Swapping side chains on a two-helix minibinder against PD-L1

The surface in question is one face of PD-L1, the immune checkpoint ligand that engages PD-1 on T cells. It is built mostly from strands, with oily and aromatic side chains in the middle, charged ones around them, and loops along one edge. The target construct is isoform 3 of programmed cell death 1 ligand 1, and the binder is a 74-residue minibinder. All structures and binding effects described here were computed from predicted models; none was measured.

Target sequence: MRIFAVFIFMTYWHLLNAFTVTVPKDLYVVEYGSNMTIECKFPVEKQLDLAALIVYWEMEDKNIIQFVHGEEDLKVQHSSYRQRARLLKDQLSLGNAALQITDVKLQDAGVYRCMISYGGADYKRITVKVNAPYNKINQRILVVDPVTSEHELTCQAEGYPKAEVIWTSSDHQVLSGD

Starting binder sequence: EEEEAKEKLERIKELLRMMNAMRASMAAKRKKKKNDGGGDDDDDDDNEEEESSVEETMKEFYDLFQKLLEKELQ

The predicted pose of the binder on its target:
């Protein structure tokens, strides 16, 4: 056989065996307190083989979903997602690893990663930004009396997540400090 | 070239972080299992198989991460 024919077979074989996760959307912008469903698609030919399927969802080192051998392990789920996050199992046979998060919080903003093993393996990133009403969050800060030297204003800053939190007012104004 | 190498390195670091987070969650599960061994039976050899189930699950995740790392090194 010519070297040319072997090279074509090797590249063709790699293309046929490439397992790829795709995302319909790599960016979600959701409202604080709403529900969201973020999706990762994987190839399923005919019938889903649950014994071969592994789905892992995480966000910034927080375990959200560990789905192995047809079972979701809720005991390893990070406490901030308990009772709020689940894998939509009826979507798996359609090749859709869909993560549902209810009552979206500021801390849910960030980069999510879905990792899927089904014969091959792949992963994808999804960015979630959370629109939050500026006046509601700042209400705690504004209640502090400026006359009584208060130092409690910043204790909740840790609940202020990353750059993925979008602060808005009802007036179209950009809320930035002078 | 140089920027591509930096992006690949960041993806590899990302995969290693995710593997470590998964390992930590499984370690917590294993620790919880060994908590309360109040059973006082004479001769019981069945407990060894439960630890092998946790180990098998960890192996499957390590295999998953190995596949992902190999794709980045291509």
């Amino acid at each position: 056989m010519r070297i040319f024919a072997v090279f074509i077979f090797m590249t063709y074989w790699h293309l046929l065996n490439a397992f790829t996760v795709t995302v319909p959307k790599d960016l979600y912008v959701v409202e604080y307190g709403s529900n969201m469903t973020i999706e990762c698609k994987f190839p399923v030919e005919k019938q889903l083989d649950l014994a071969a399927l592994i789905v892992y969802w995480e966000m910034e080192d927080k375990n959200i979903i560990q789905f192995v051998h047809g079972e979701e392990d809720l005991k390893v789920q990070h406490s901030s997602y308990r009772q709020r996050a689940r894998l939509l199992k009826d979507q798996l046979s359609l090749g859709n690893a869909a993560l549902q998060i209810t009552d979206v919080k500021l801390q849910d903003a960030g980069v999510y990663r879905c990792m899927i093993s089904y014969g091959g393996a792949d992963y994808k990133r999804i960015t979630v930004k959370v629109n939050a009403p500026y006046n509601k969050i700042n209400q705690r800060i504004l209640v502090v009396d400026p006359v009584t030297s208060e130092h409690e204003l910043t204790c909740q800053a840790e609940g202020y997540p990353k750059a993925e939190v979008i602060w808005t007012s009802s007036d179209h104004q950009v809320l930035s400090g002078d | 070239e140089e920027e591509e190498a930096k992006e690949k390195l960041e993806r590899i670091k990302e995969l290693l972080r995710m593997m470590n987070a998964m390992r930590a969650s499984m370690a917590a599960k294993r620790k919880k299992k060994k908590n309360d061994g109040g059973g006082d039976d004479d001769d019981d050899d069945d407990n060894e198989e439960e630890e092998s189930s946790v180990e098998e699950t960890m192996k499957e995740f390590y295999d998953l991460f190995q596949k992902l790392l190999e794709k980045e090194l291509q």

In the starting model, two binder helices lay across this face. On helix 1, the binder's Glu14 formed salt bridges with target Arg113 and Arg125, Met18 sat against Glu58, Arg113, Met115 and Tyr123, and Lys29 paired with Asp73. On helix 2, Phe61 covered Ile54, Tyr56, Gln66 and Val68, while Leu64, Phe65 and Leu68 lined the area around Met115 and Ser117. Lys67 and Lys71 reached the loop edge. This design was the first template.

1. Variant 1 carried phenylalanine in place of Met26 and valine in place of Lys67. The predicted effect was strongly negative, so the template stayed unchanged. Lys67 had used its side chain to hydrogen-bond to the backbone of target Gly119, and it also lay against Ala121. Met26 had only grazed Gln66. The model gave no trustworthy placement for the variant, so its new contacts can't be read. One likely factor is that valine's side chain cannot form a hydrogen bond.

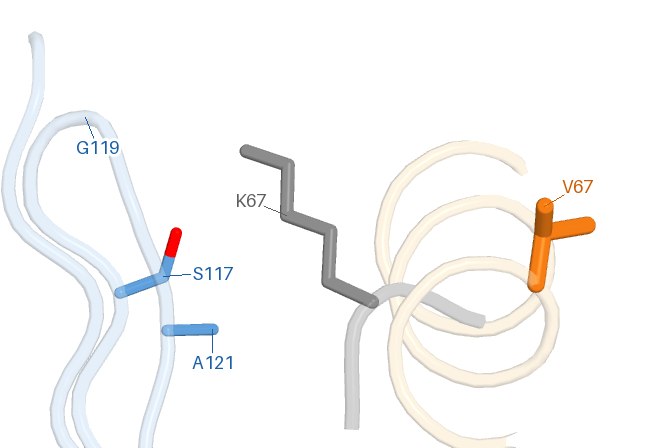
Close-up of valine in place of binder Lys67, laid onto the earlier design's pose, with the old side chain gray, the new one orange and target Ser117, Gly119 and Ala121 blue. Here and below, any dashes link polar atoms that lie close in one sampled model; only those that persist from model to model count as bonds in the text.

2. Variant 2 combined threonine in place of Lys29 with tryptophan in place of Phe61. It was expected to be a weaker binder than the template, by a plain margin, and neither substitution was kept. Trp61 still covered Ile54, Tyr56, Gln66 and Val68, the same residues as Phe61, and the binder's Met22 gained contact with Gln66. Thr29, however, only brushed Val76, where Lys29 had also paired with Asp73. The lost salt bridge probably contributed, since threonine carries no charge.

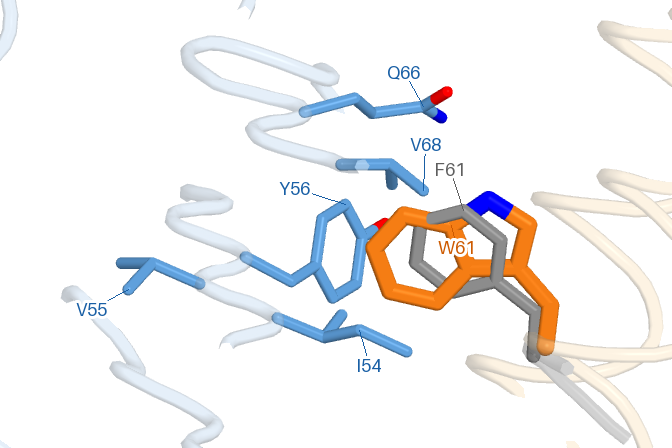
Close-up of tryptophan in place of binder Phe61, with target Ile54, Val55, Tyr56, Gln66 and Val68.

3. Variant 3 had glutamine in place of Leu16 and glycine in place of Ser25. The calculation disfavored it heavily, and the template was retained. Ser25 had hydrogen-bonded to target Gln66, while Leu16 had no lasting contact with the target. The variant's position on the target could not be predicted reliably. Glycine has no side chain to replace serine's, but the contacts alone don't explain so large a drop.

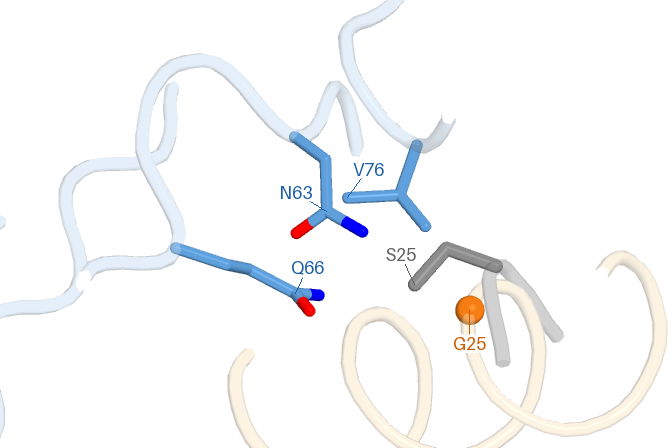
Close-up of glycine in place of binder Ser25, laid onto the earlier design's pose, with target Asn63, Gln66 and Val76.

4. Variant 4 placed serine at Ala21 and histidine at Met22. It was predicted to be strongly deleterious, and the template did not change. Ala21 had rested against target Asp61, and Met22 had made slight contact with Tyr56 and Gln66. No dependable pose came back, so there is nothing to compare on the new side. Histidine is more polar than methionine and may have suited the spot beside Tyr56 less well, though the two substitutions can't be separated.

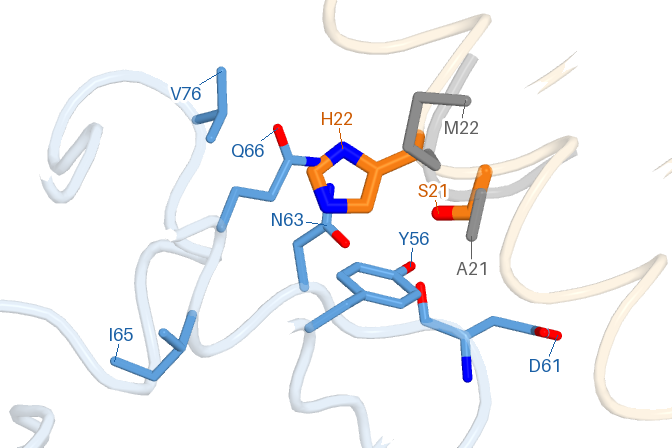
Close-up of histidine in place of binder Met22 and serine in place of Ala21, laid onto the earlier design's pose, with target Tyr56, Asp61, Asn63, Ile65, Gln66 and Val76.

5. Variant 5 made three substitutions: leucine in place of Arg17, lysine in place of Ala21 and tyrosine in place of Phe61. In silico it underperformed the template by a wide margin, and all three were dropped. Arg17 had been near target Arg113, a like charge, and Ala21 had touched Asp61. Phe61 had covered Ile54, Tyr56, Gln66 and Val68. The model was too uncertain to show what replaced these contacts. Tyrosine's added hydroxyl may fit poorly in this largely hydrophobic patch.

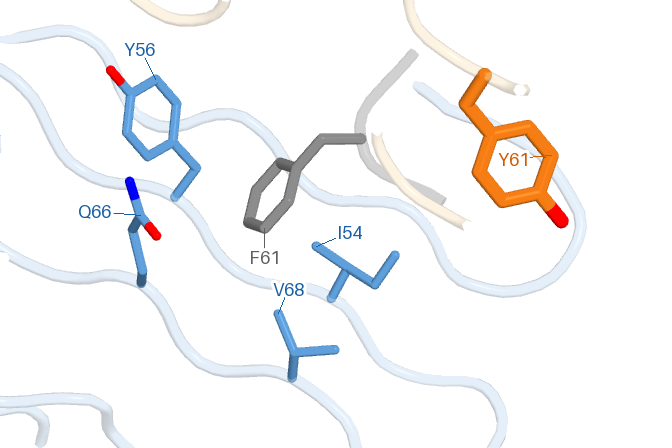
Close-up of tyrosine in place of binder Phe61, laid onto the earlier design's pose, with target Ile54, Tyr56, Gln66 and Val68.

6. Variant 6 enlarged two side chains, with phenylalanine in place of Met18 and tryptophan in place of Phe65. The predicted effect was negative, and large; the template stood. Met18 had touched Glu58, Arg113, Met115 and Tyr123 on the target, and Phe65 had rested on Met115. The prediction lost its confident fit here. Both new side chains are rigid and aromatic, and the extra bulk may not have been accommodated.

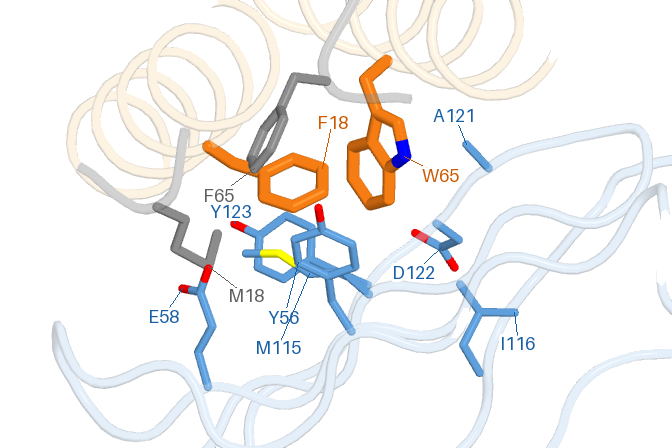
Close-up of phenylalanine in place of binder Met18 and tryptophan in place of Phe65, with target Tyr56, Glu58, Met115, Ile116, Ala121, Asp122 and Tyr123.

7. Variant 7 carried serine in place of Arg11 and tyrosine in place of Lys29. It was expected to be a much weaker binder, so the template carried on as before. Arg11 had been close to target Arg125, a like charge, so its removal does not obviously explain a loss. Lys29 had paired with Asp73 and touched Val76. Where the variant would sit remained unclear, but tyrosine, being uncharged, could not have kept that salt bridge.

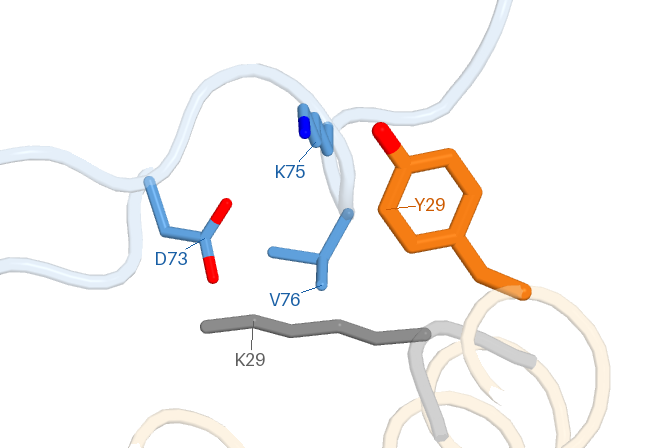
Close-up of tyrosine in place of binder Lys29, laid onto the earlier design's pose, with target Asp73, Lys75 and Val76.

8. Variant 8 brought together leucine in place of Met26, arginine in place of Lys32 and leucine in place of Glu60. This one outperformed the template in silico by a plain margin, and all three substitutions were carried forward. Arg32's side chain hydrogen-bonded to the backbone of target Lys75, where Lys32 had made no steady contact, though it also came near the like-charged Arg82. Leu26 touched Gln66 and Val76 lightly. Leu60 kept contact with His69 but lost Glu60's hydrogen bond to it and its contact with Ile54; the binder's Glu56 now hydrogen-bonded to His69. The new Arg32 contact may have helped, but the three were never separated.

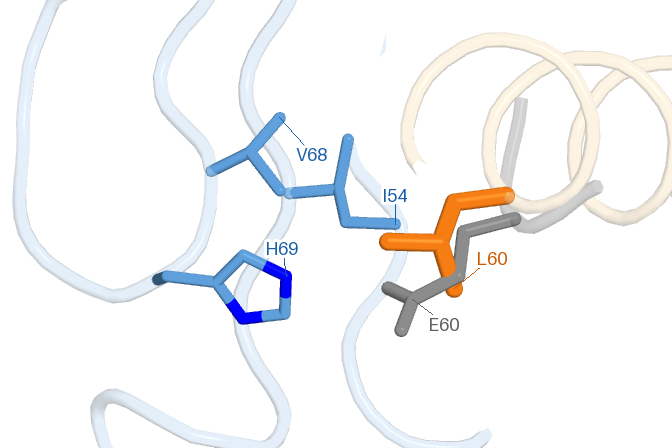
Close-up of leucine in place of binder Glu60, with target Ile54, Val68 and His69.

9. Variant 9 had glutamate in place of Leu15 and valine in place of Leu68. It was strongly disfavored by the calculation, leaving the new template intact. Leu15 had rested on target Tyr123, and Leu68 on Met115, Ala121 and Asp122. No reliable arrangement emerged for the variant. Glutamate puts a charge where an oily side chain had met an aromatic ring, and valine is smaller than leucine; either could have hurt.

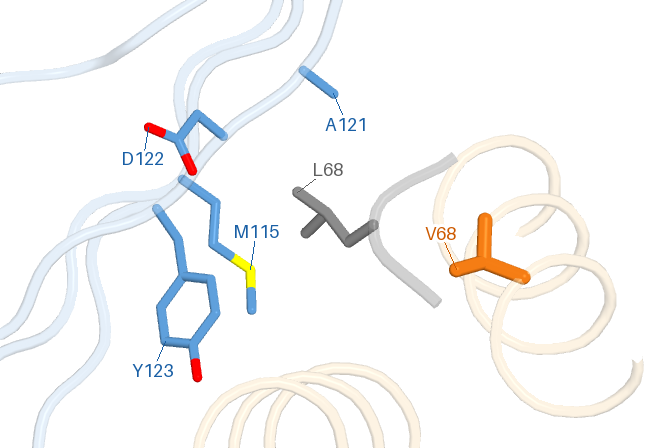
Close-up of valine in place of binder Leu68, laid onto the earlier design's pose, with target Met115, Ala121, Asp122 and Tyr123.

10. Variant 10 combined leucine in place of Met22, arginine in place of Lys29 and glutamate in place of Leu64. The predicted effect was severely negative, and nothing was carried over. Met22 had touched target Tyr56, Lys29 had paired with Asp73 while lying against Lys75 and Val76, and Leu64 had covered Met115 and Ser117. The model could not place the variant with confidence. Arginine keeps the positive charge at position 29, so the charge placed beside Met115 by Glu64 seems a likelier problem, though this was not isolated.

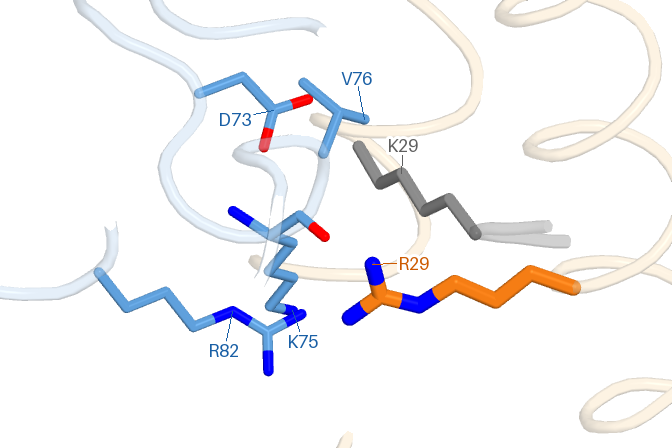
Close-up of arginine in place of binder Lys29, laid onto the earlier design's pose, with target Asp73, Lys75, Val76 and Arg82.

11. Variant 11 paired phenylalanine in place of Met18 with lysine in place of Leu26. It was predicted to be much worse than the template, which was kept. Met18 had still been touching Glu58, Arg113, Met115 and Tyr123, and Leu26 had only skimmed Gln66 and Val76. The resulting pose was not dependable. As in variant 6, the bulkier ring at position 18 may have been hard to fit, but the partner substitution leaves that open.

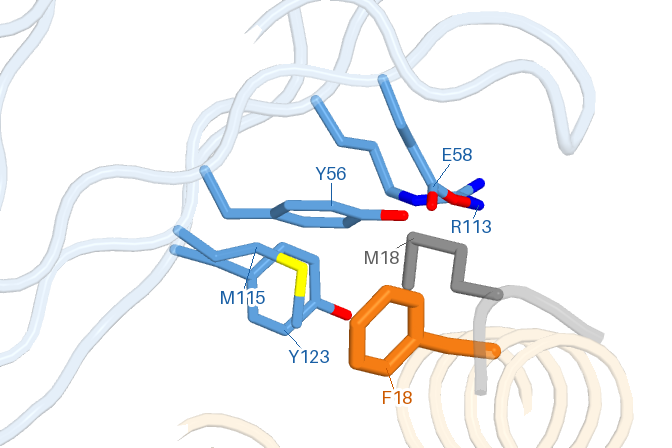
Close-up of phenylalanine in place of binder Met18, with target Tyr56, Glu58, Arg113, Met115 and Tyr123.

12. Variant 12 carried alanine in place of Lys31 and aspartate in place of Thr57. It was favored by the calculation, a plain improvement, and both substitutions joined the template. The contacts do not account for this. Position 31 had no steady target contact before or after, and Asp57 came near target Asp73, a like charge. Elsewhere, Met22 gained contact with Gln66, while Ser25 lost its hydrogen bond to Gln66 and Phe65 lost contact with Tyr56.

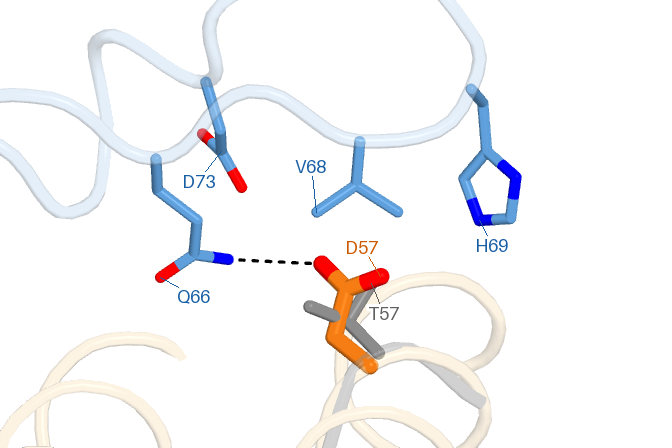
Close-up of aspartate in place of binder Thr57, with target Gln66, Val68, His69 and Asp73.

13. Variant 13 had phenylalanine in place of Met22, arginine in place of Ser53 and glutamine in place of Leu64. It was expected to bind far more weakly, and the template was left alone. Met22 had touched target Tyr56 and Gln66, Ser53 had no lasting contact, and Leu64 had covered Met115 and Ser117. The prediction offered no convincing pose. Glutamine is polar where leucine had met Met115, which may be part of the cause.

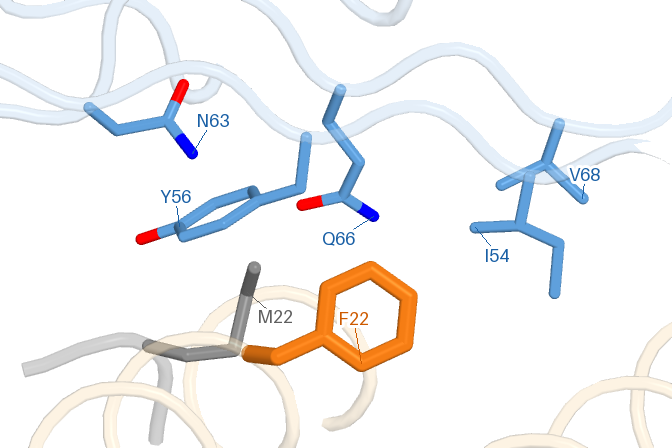
Close-up of phenylalanine in place of binder Met22, with target Ile54, Tyr56, Asn63, Gln66 and Val68.

14. Variant 14 placed aspartate at Ser25 and valine at Leu68. The outcome was a large predicted loss, and the template remained in force. Ser25 had only lightly touched Asn63 and Val76, whereas Leu68 had covered Met115, Ala121 and Asp122. Once more the model failed to settle. Valine's smaller side chain offers less surface to those residues, a plausible reason here as in variant 9, though each time it had a partner.

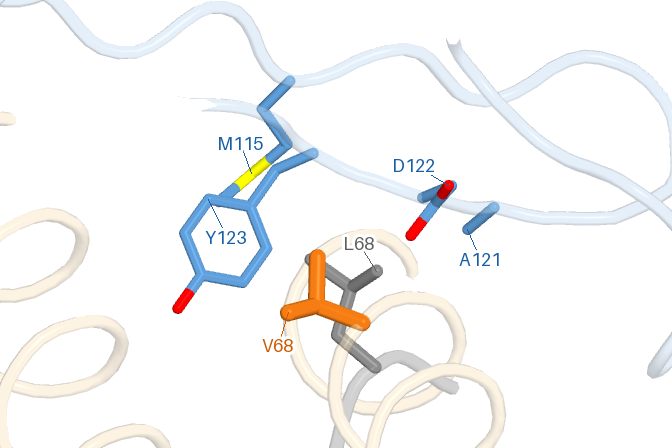
Close-up of valine in place of binder Leu68, laid onto the earlier design's pose, with target Met115, Ala121, Asp122 and Tyr123.

15. Variant 15 combined phenylalanine in place of Met22 with glycine in place of Ser25. It was predicted to be beneficial, by a plain margin, and both substitutions entered the template. Phe22 covered target Ile54, Tyr56, Gln66, Val68 and Met115, where Met22 had reached only Tyr56 and Gln66, and its backbone hydrogen-bonded to Gln66. Gly25 made slight contact with Gln66, Asp73 and Val76. Lys29 switched its salt bridge from Asp73 to Glu71, and Arg32 now paired with Asp73. Ala21 lost contact with Asp61. The larger aromatic surface at position 22 probably helped, but glycine's share is unknown.

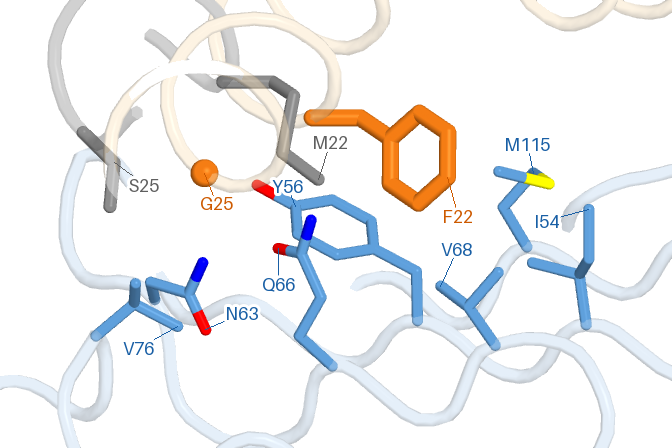
Close-up of phenylalanine in place of binder Met22 and glycine in place of Ser25, with target Ile54, Tyr56, Asn63, Gln66, Val68, Val76 and Met115.

16. Variant 16 had tyrosine in place of Lys29 and arginine in place of Ser53. In silico it fell far short of the template, which was retained. Tyr29 rested on target Lys75, but Lys29's salt bridge with Glu71 was gone, as expected for an uncharged side chain. Arg53 found no steady contact. The whole pose shifted: Phe22 lost Ile54 and its backbone hydrogen bond to Gln66, and Met18 lost Tyr56. New contacts from Ala21 to Asp61 and from Phe22 to Val76 did not make up for this in the prediction.

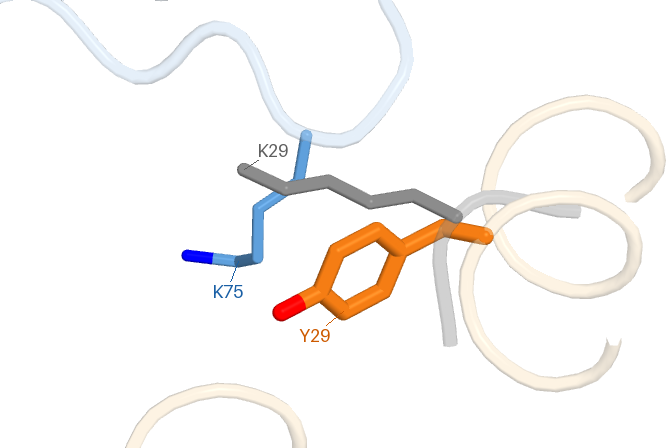
Close-up of tyrosine in place of binder Lys29, with the old binder laid onto the new pose and target Lys75 drawn.

17. Variant 17 carried arginine in place of Ser53, arginine in place of Tyr62 and glutamine in place of Leu64. The predicted effect was strongly negative, and the template was not altered. Gln64 gave up Leu64's contact with target Met115, though its side chain hydrogen-bonded to the backbone of Gly120. Arg53 touched His69, and Arg62 made no steady contact. Meanwhile, Phe22's backbone hydrogen bond to Gln66, Lys29's salt bridge with Glu71 and Lys67's hydrogen bond to the Gly119 backbone all disappeared. A polar side chain in place of an oily one next to Met115 is a plausible contributor.

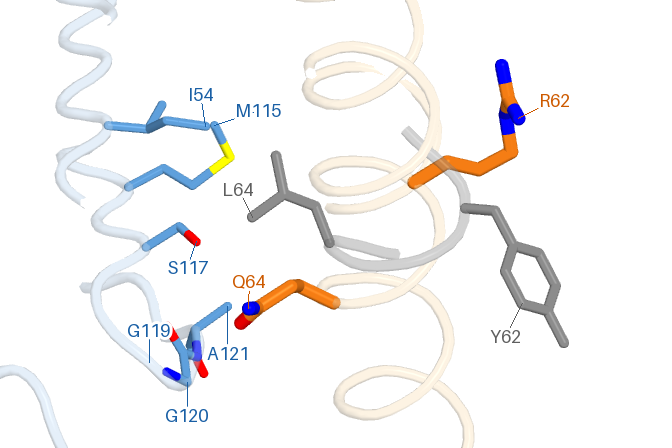
Close-up of glutamine in place of binder Leu64 and arginine in place of Tyr62, with target Ile54, Met115, Ser117, Gly119, Gly120 and Ala121.

The best design overall was therefore the template from variant 15. It differs from the start by Phe22, Gly25, Leu26, Ala31, Arg32, Asp57 and Leu60, and is predicted to be a far stronger binder than the starting design.

Final binder sequence: EEEEAKEKLERIKELLRMMNAFRAGLAAKRARKKNDGGGDDDDDDDNEEEESSVEEDMKLFYDLFQKLLEKELQ

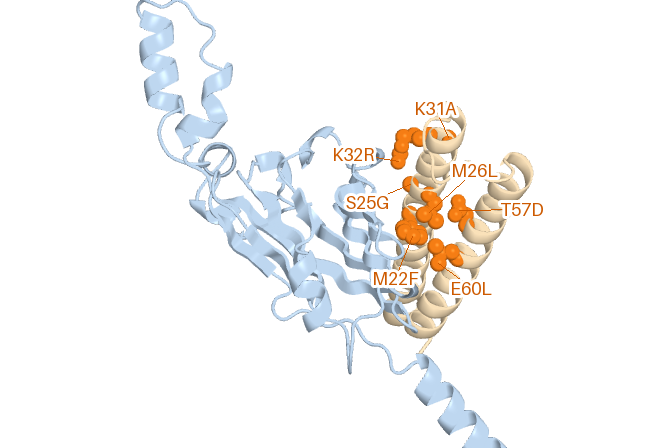
The whole final complex, with the target pale blue, the binder pale orange and the side chains that differ from the start shown as orange spheres.

What does this face of PD-L1 want from a binder? The predictions favor an oily center. Phenylalanine at binder position 22 covered Ile54, Tyr56, Gln66, Val68 and Met115 in the best design, although the same residue failed in variant 13 alongside other substitutions. Around it, the predictions favor keeping Met18, Phe61, Leu64 and Leu68: every replacement tried at these positions came in a losing variant, whether bulkier, smaller, polar or charged. None was tested alone, so the case is consistent rather than proven.

Around that center, charge should be matched. In the final model, Glu14 faces Arg113 and Arg125, Arg17 pairs with Glu58, Lys29 with Glu71 and Arg32 with Asp73. Lysine is the safest choice at position 29, since threonine, tyrosine and arginine all appeared in losing variants, with arginine's own effect the least clear. At the loop edge, long side chains that can hydrogen-bond suit positions 67 and 71: Lys67 reaches the Gly119 backbone and Lys71 the Phe19 backbone. Position 71 was never varied.

The predictions advise against polar or charged side chains facing Met115, against extra bulk at position 18, and against giving up the positive charge at position 29. Arginine at position 53 also appeared only in losing variants, always with company. The gains that came with Ala31 and Asp57 remain unexplained by contacts, and are better treated as an observation than as a rule.